The target was a prophage protein from Lactococcus.

Target sequence: MALKIEQNITITGTSTINGENAVSYYATVPTSGGNSYFNMNVTNQALYDANRKEMRKDESEFRAKVYEVEDEIASAE

Starting antibody Fv, with heavy (HC) and light (LC) chains each numbered sequentially: VH: EVQLVESGAEVVKPGASVKMSCKASGYTFTSNRMHWIKQTPGQGLEWIGAINPGKGKTSYTQKFKVKATLTSDKSSSTAYMQLSSLTSEDSAVYFCARGGEKYYTGLDYWGQGTSVTVSS VL: DIVMTQSPASLTVSLGQRATISCRASKSVERNGVGFLHWYQQRPGQPPKLLIYLAAYLASGVPARFNGSGSGTDFTLNIHPVEEEDAATYYCQHKHGLLLTFGSGTKLEIK

The two are predicted to dock like this:
């Protein structure tokens, strides 16, 4: 059996409304070019529901960042 | 505030080279890619390539791989583009633009443009 | 290779009316519902300015009369009400990997 090493880039984020957290984001992107992991956790449902448009925008921006990191890694080959 | 200040207009002869600069301020220079865009009068915008100043890695469109060379200097927060073997087709305005930290895939700040005129 | 085609190439709109500008990509520019398409305004003699990112979101300082929409291959920039300062050329832009492609441009004139 051979040693297998995997390195990941971790990306985290939070959506806040008036200084309060409403959503937490977590992603990992393997530097070897494997599958990324993405998680979104709503930490304050009332704030989320009252601000859905802004919350959807934040999610889109976080996803875009994850894809940018993936594309950077893919081009390093 | 973020600013990109480009070097002044150039008038050059065919076959020569020109090196233009784009000095960045108001942000961490190495945190964002710097892009270069060509605009010919009466025509649209044409992406040349980009440099990651933190890692030094460049990418170019196929058309510009031989024509353009992108470099950067971290200590002066300045990106450079050199164009070689100039012809009249290279007469254009050349913009630098920052890949947005907040907007990730958009070009959120642009320089004022460097005019290059290739004249016999 | 993604080709970005804008229509119309130019249009003239009366002050206060609606301008509608289309951008069509030869292949989908969406990834999991995120449209990697941006809009820029270039007034005469000025550099381009980012208006809309990720198809729908206004860049900082951009007035609400600008609106982006669309998905997949078909995207629209709407300006309503049109003001004199909106006389400009508008470009869509897509990023594929690290490579960027601009649309053909649409010139808006105000009468």
């Amino acid at each position: 059996m051979a040693l297998k090493i995997e390195q990941n880039i971790t990306i985290t984020g939070t959506s806040t409304i008036n200084g309060e957290n409403a959503v937490s984001y977590y992603a990992t992107v393997p530097t070897s070019g494997g599958n990324s992991y993405f998680n979104m956790n709503v930490t304050n449902q009332a704030l989320y529901d009252a601000n859905r448009k802004e919350m959807r925008k934040d999610e889109s921006e976080f996803r875009a960042k994850v894809y940018e990191v993936e594309d950077e890694i893919a081009s390093a080959e | 505030e973020v600013q990109l200040v480009e070097s002044g207009a150039e008038v050059v002869k065919p076959g020569a080279s020109v090196k233009m600069s784009c000095k960045a301020s108001g942000y961490t220079f190495t945190s964002n890619r710097m892009h270069w865009i060509k605009q010919t009068p009466g025509q649209g915008l044409e992406w040349i390539g980009a440099i990651n100043p933190g890692k030094g890695k460049t990418s170019y469109t196929q058309k510009f791989k031989v024509k353009a060379t992108l470099t950067s200097d971290k200590s002066s927060s300045t990106a450079y583009m050199q164009l070689s073997s100039l012809t009249s087709e290279d007469s254009a305005v050349y913009f630098c633009a920052r890949g947005g930290e907040k907007y990730y895939t958009g070009l959120d700040y642009w320089g004022q443009g460097t005019s290059v005129t290739v004249s016999s | 290779d993604i080709v970005m085609t804008q229509s119309p190439a130019s249009l003239t709109v009366s002050l206060g009316q609606r301008a509608t500008i289309s951008c069509r990509a030869s292949k989908s520019v969406e990834r999991n519902g995120v449209g990697f398409l941006h809009w820029y305004q270039q007034r005469p003699g000025q550099p381009p300015k980012l208006l809309i990112y990720l198809a729908a979101y206004l860049a900082s300082g951009v007035p609400a009369r600008f609106n982006g929409s669309g998905s997949g291959t078909d995207f629209t920039l709407n300006i309503h009400p049109v003001e004199e300062e909106d006389a400009a050329t508008y470009y869509c832009q897509h990023k594929h990997g690290l490579l960027l492609t601009f649309g053909s441009g649409t010139k808006l004139e105000i009468k």

All structures and binding outcomes were computational predictions, and none was measured.

## Variant 1

HC N52→W + LC V34→R scored far below the starting design, the initial incumbent. HC N52 in CDR-H2 had made no steady contact, while LC V34 in CDR-L1 had packed against target S60 and R63. No reliable pose emerged. Arginine beside target R63 may have been repelled, although the bulky tryptophan could also have interfered.

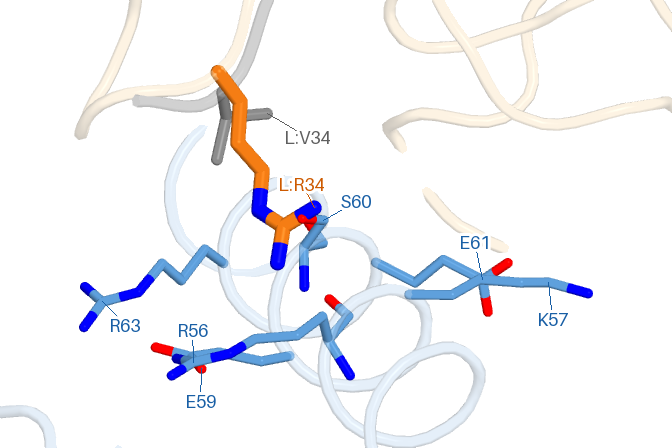
LC V34→R overlaid on the earlier design's pose near target S60 and R63, with the old side chain gray, the new one orange and target residues blue. Each close-up shows one of several predicted models, with close polar atoms joined by dashes; the text counts only contacts that most of the models share.

## Variant 2

With HC Y104→F + LC L54→F + LC Y57→T, computed binding went down sharply. HC Y104 in CDR-H3 had rested against target E61, A64 and K65. In CDR-L2, LC L54 had covered target E61 and A64, and LC Y57 had packed on target K57 and S60, hydrogen-bonding to the latter. Reshaping these neighbors together may have spoiled their fit, but the complex could not be modelled confidently.

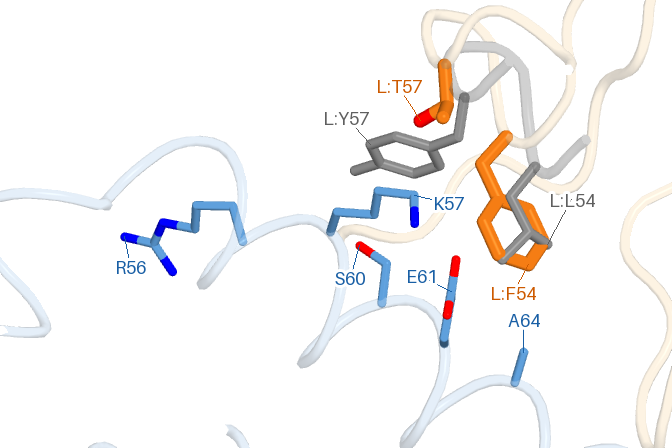
LC L54→F and LC Y57→T beside target K57, S60, E61 and A64.

## Variant 3

HC R33→H + LC Y53→W + LC Y57→M was expected to hurt binding greatly. HC R33 in CDR-H1 had formed a salt bridge with target E72, and the framework residue LC Y53 had packed against and hydrogen-bonded to target E61. The pose was uncertain, but histidine is shorter than arginine and mostly neutral, and neither LC replacement retained a tyrosine hydroxyl.

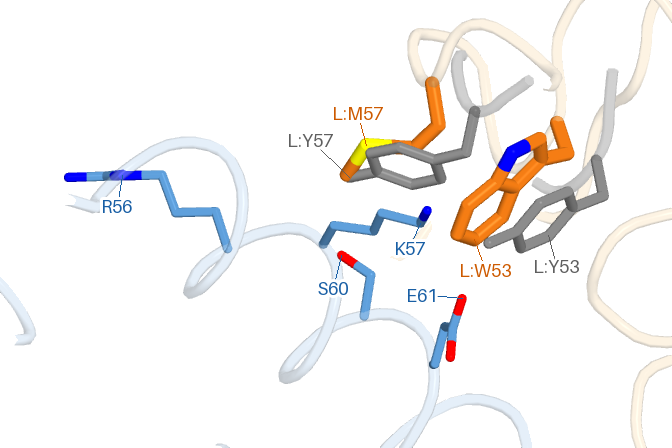
LC Y57→M and LC Y53→W near target K57, S60 and E61.

## Variant 4

LC N32→F + LC Y57→L scored far below the incumbent. LC N32 in CDR-L1 had lain against target Y67 and hydrogen-bonded to it. Neither new side chain could form hydrogen bonds, which may have mattered at target Y67 or S60, though no dependable pose was available to show this.

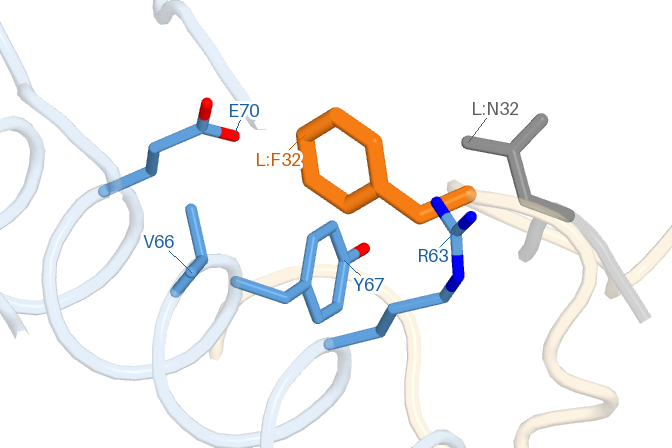
LC N32→F near target R63, V66, Y67 and E70.

## Variant 5

Computed binding went down with LC Y53→F + LC Y57→F. Both rings still packed, LC F53 on target K57 and E61 and LC F57 on target K57 and S60, but the hydrogen bonds to target E61 and S60 disappeared. A new bond from the LC G97 backbone to target D71 evidently did not compensate. Because only the hydroxyls were removed, at least one probably mattered.

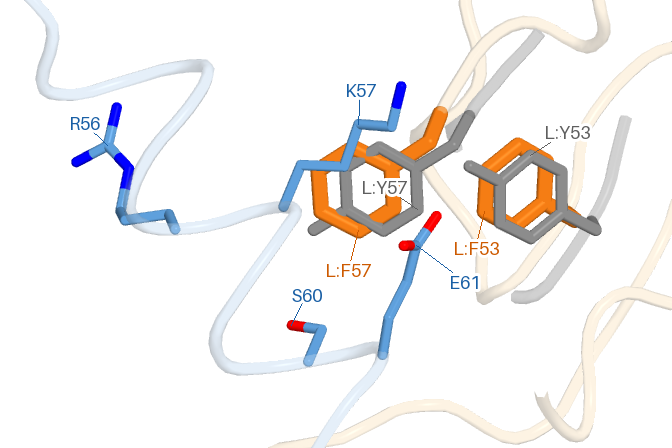
LC Y57→F and LC Y53→F against target K57, S60 and E61.

## Variant 6

LC V29→A + LC G33→D scored about level with the incumbent and was not retained. Neither CDR-L1 position touched the target steadily before or after, which probably explained the tolerance. LC L98 gained packing on target E72 without evident benefit.

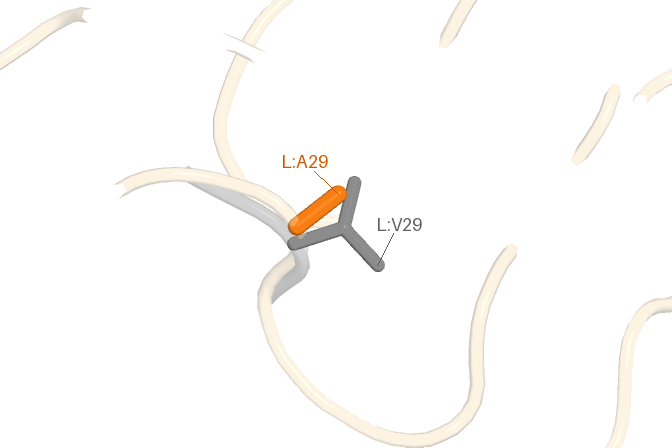
LC V29→A, with no target residue close enough to be drawn.

## Variant 7

For LC R31→N + LC Y53→F + LC L98→F, computed binding went down steeply. LC R31 in CDR-L1 had packed on target Y67 and formed salt bridges with target E70 and D71, while LC L98 in CDR-L3 had leaned on target S75. No trustworthy pose was found. Possible causes included the lost charge, the missing LC Y53 hydroxyl and the added bulk at LC 98.

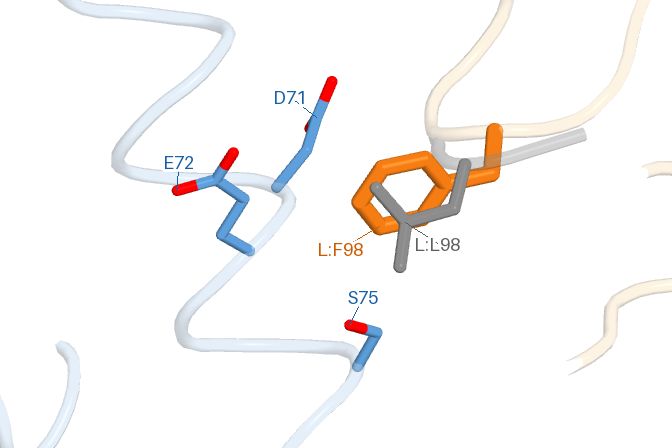
LC L98→F near target D71, E72 and S75.

## Variant 8

HC K102→F + LC Y53→F was expected to hurt binding. HC K102 in CDR-H3 had only grazed target E61, the hydrogen-bond partner of LC Y53. The variant could not be placed with confidence, but removing both a positive charge and a hydroxyl plausibly left that carboxylate poorly complemented.

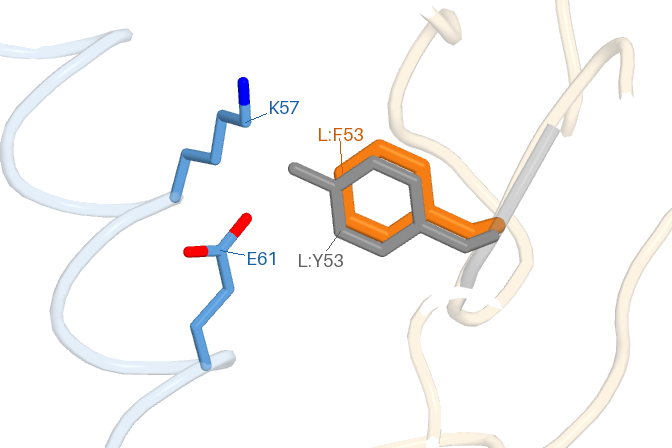
LC Y53→F beside target K57 and E61.

## Variant 9

HC Y103→G + LC F36→M scored above the incumbent and replaced it. HC Y103 in CDR-H3 had lacked steady contacts, and the glycine only brushed target E68. In CDR-L1, LC F36 had packed on target A64 and Y67, whereas methionine kept steady contact only with the latter. HC K57 lost its hydrogen bond to the target S75 backbone, and LC N32 its packing on target Y67. These changes did not explain the gain, though shedding a rigid ring may have eased the fit.

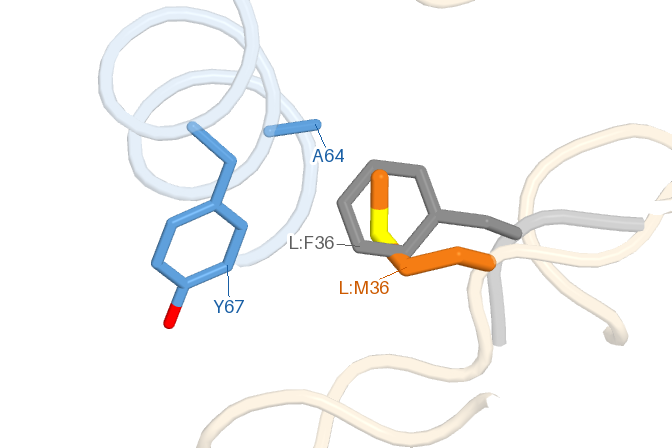
LC F36→M next to target A64 and Y67.

## Variant 10

LC R31→A + LC L98→N scored below the new incumbent. Alanine still packed on target Y67, but the backbone hydrogen bond to that residue and the salt bridges to target E70 and D71 were gone. Asparagine traded the leucine's packing on target S75 for glancing contact with target D71, E72 and S75. Either loss could have been responsible.

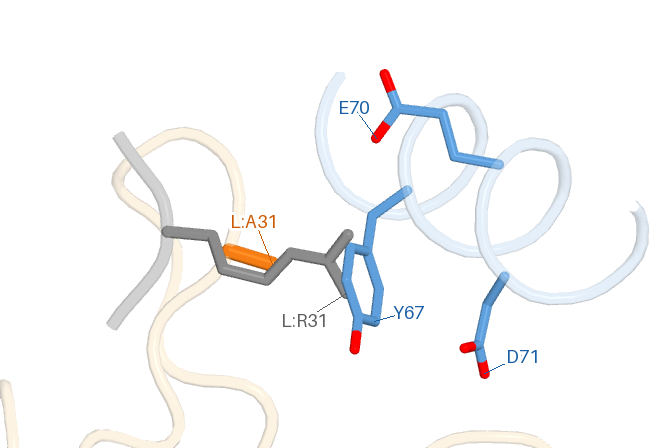
LC R31→A facing target Y67, E70 and D71.

## Variant 11

With HC Y104→W + LC N32→D + LC Y57→E, computed binding went down. Tryptophan preserved the packing on target E61, A64 and K65, and aspartate kept the hydrogen bond to target Y67 while adding packing there. Glutamate, however, retained only the contact with target K57. Elsewhere, HC K57 regained its bond to target S75 and HC R33 lost a salt bridge with target E68. Losing contact with target S60 was one plausible cause.

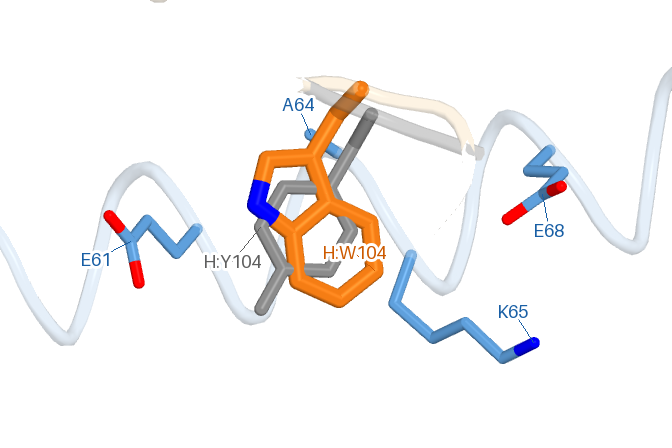
HC Y104→W against target E61, A64, K65 and E68.

## Variant 12

HC R33→E + LC R31→Y + LC L54→Y was expected to hurt binding severely. In the incumbent, HC R33 paired with target E68 and E72, and LC R31 with target E70 and D71. No convincing pose resulted. Reversing one charge and removing the other probably suited this acidic stretch poorly, and tyrosine may have crowded the site of LC L54 at target E61 and A64.

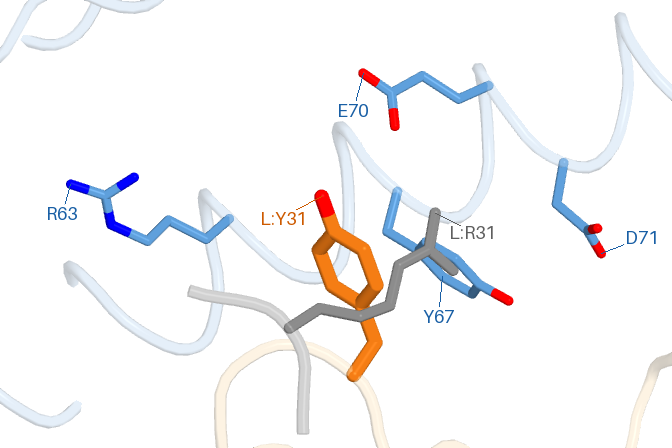
LC R31→Y near target Y67, E70 and D71.

## Variant 13

Computed binding went up with HC K57→Q + LC N32→G, and this variant became the incumbent. In CDR-H2, the lysine's salt bridge with target E72 gave way to faint contact with target E72, S75 and A76. LC G32 hydrogen-bonded to target Y67 through its backbone, needing no side chain. HC R33 lost its salt bridges to target E68 and E72, so the contacts offered no clear reason for the gain.

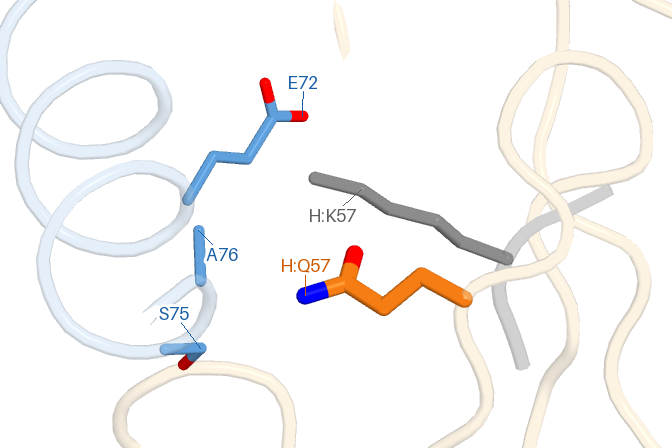
HC K57→Q beside target E72, S75 and A76.

## Variant 14

HC G99→L + HC D108→E + LC E30→D scored above the incumbent and was carried forward. None of these CDR-H3 and CDR-L1 positions had touched the target steadily, and afterwards only HC L99 did so even lightly, at target E68. However, HC R33 recovered its salt bridge with target E72 and hydrogen-bonded to target S75, while HC Q57 bonded to the backbone of that serine. This suggested an indirect effect on loop positioning.

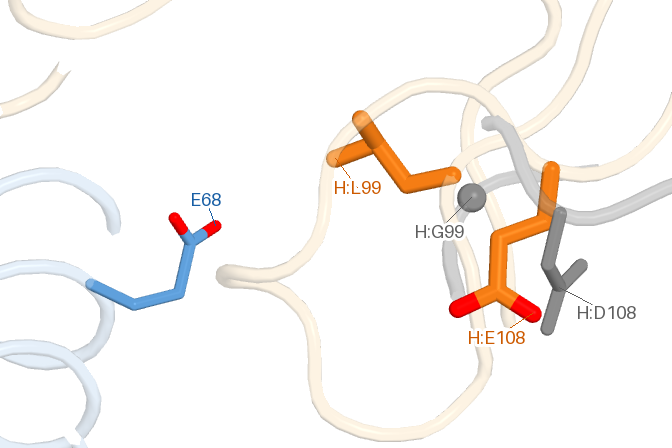
HC G99→L and HC D108→E, shown with target E68.

## Variant 15

HC G103→H + LC G32→W scored far below the incumbent. Histidine, like glycine, hardly reached target E68. Tryptophan packed on target F38, R63 and V66 but gave up the backbone hydrogen bond to target Y67. Backbone bonds from LC R31 to target Y67 and from HC K102 to target K65 also vanished. Larger side chains may have distorted loop conformations that glycine allowed.

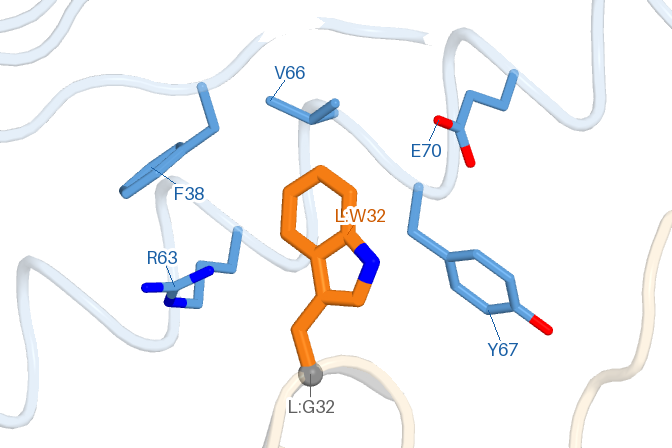
LC G32→W among target F38, R63, V66 and Y67.

## Variant 16

LC R31→H + LC Y57→Q was expected to hurt binding substantially. Histidine packed on target Y67 without the backbone bond or the salt bridges to target E70 and D71. Glutamine touched target K57 but no longer S60. LC G32 also lost its bond to target Y67, and LC M36 its packing on target A64. Polarity alone apparently could not substitute for the original charge and shape.

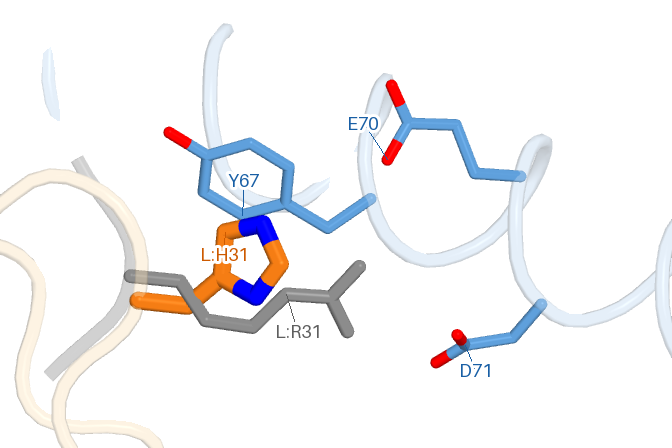
LC R31→H facing target Y67, E70 and D71.

## Variant 17

Computed binding was essentially unchanged by HC G56→D + HC Q57→K + LC A55→G, and the incumbent stayed. HC 56 in CDR-H2 and LC 55 in CDR-L2 remained without steady contacts. Lysine lost the glutamine's packing and hydrogen bond at target S75, suggesting that these were dispensable or that their loss was offset.

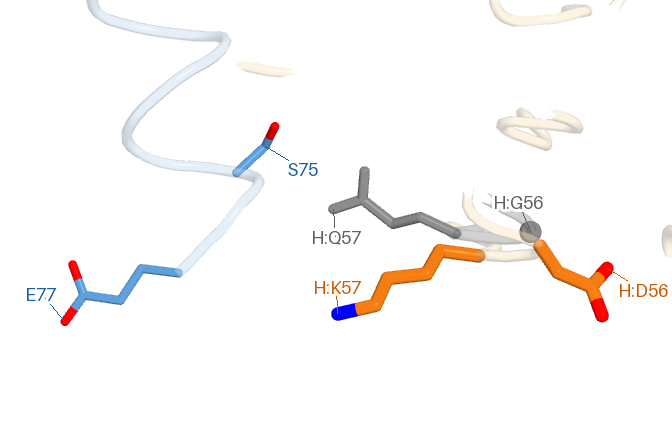
HC Q57→K and HC G56→D near target S75 and E77.

## Final design and favored interactions

Variant 14 was the best overall, scoring far above the starting design with a confidently predicted interface. It carried HC K57→Q + HC G99→L + HC Y103→G + HC D108→E + LC E30→D + LC N32→G + LC F36→M.

Final sequence: VH: EVQLVESGAEVVKPGASVKMSCKASGYTFTSNRMHWIKQTPGQGLEWIGAINPGKGQTSYTQKFKVKATLTSDKSSSTAYMQLSSLTSEDSAVYFCARLGEKGYTGLEYWGQGTSVTVSS VL: DIVMTQSPASLTVSLGQRATISCRASKSVDRGGVGMLHWYQQRPGQPPKLLIYLAAYLASGVPARFNGSGSGTDFTLNIHPVEEEDAATYYCQHKHGLLLTFGSGTKLEIK

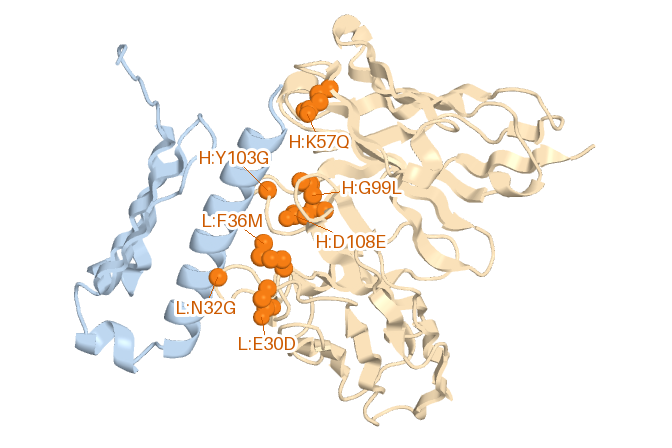
The final complex, with the target pale blue, the binder pale orange and side chains differing from the start as orange spheres.

The predictions favored positive side chains along the acidic face of the target's helix. LC R31 paired with target E70 and D71, HC R33 with target E72, LC K95 with target E68, and HC K102 with target E61. Tyrosines supplied both packing and hydrogen bonds, LC Y53 and HC Y104 at target E61 and LC Y57 at target S60. Moderately sized nonpolar side chains, LC V34, L54, M36 and L98, covered target S60, R63, A64, Y67 and S75. The improved designs acquired glycine at HC 103 and LC 32, the latter bonding to target Y67 through its backbone.

Replacements were always combined, so individual effects remained inferences. With that caveat, the predictions favored keeping LC R31, LC Y53, LC Y57 and HC R33, since every variant replacing one scored lower. They argued against stripping charges or hydroxyls from these contacts and against bulky rings at LC 32, LC 54 or HC 103, even where a ring added packing.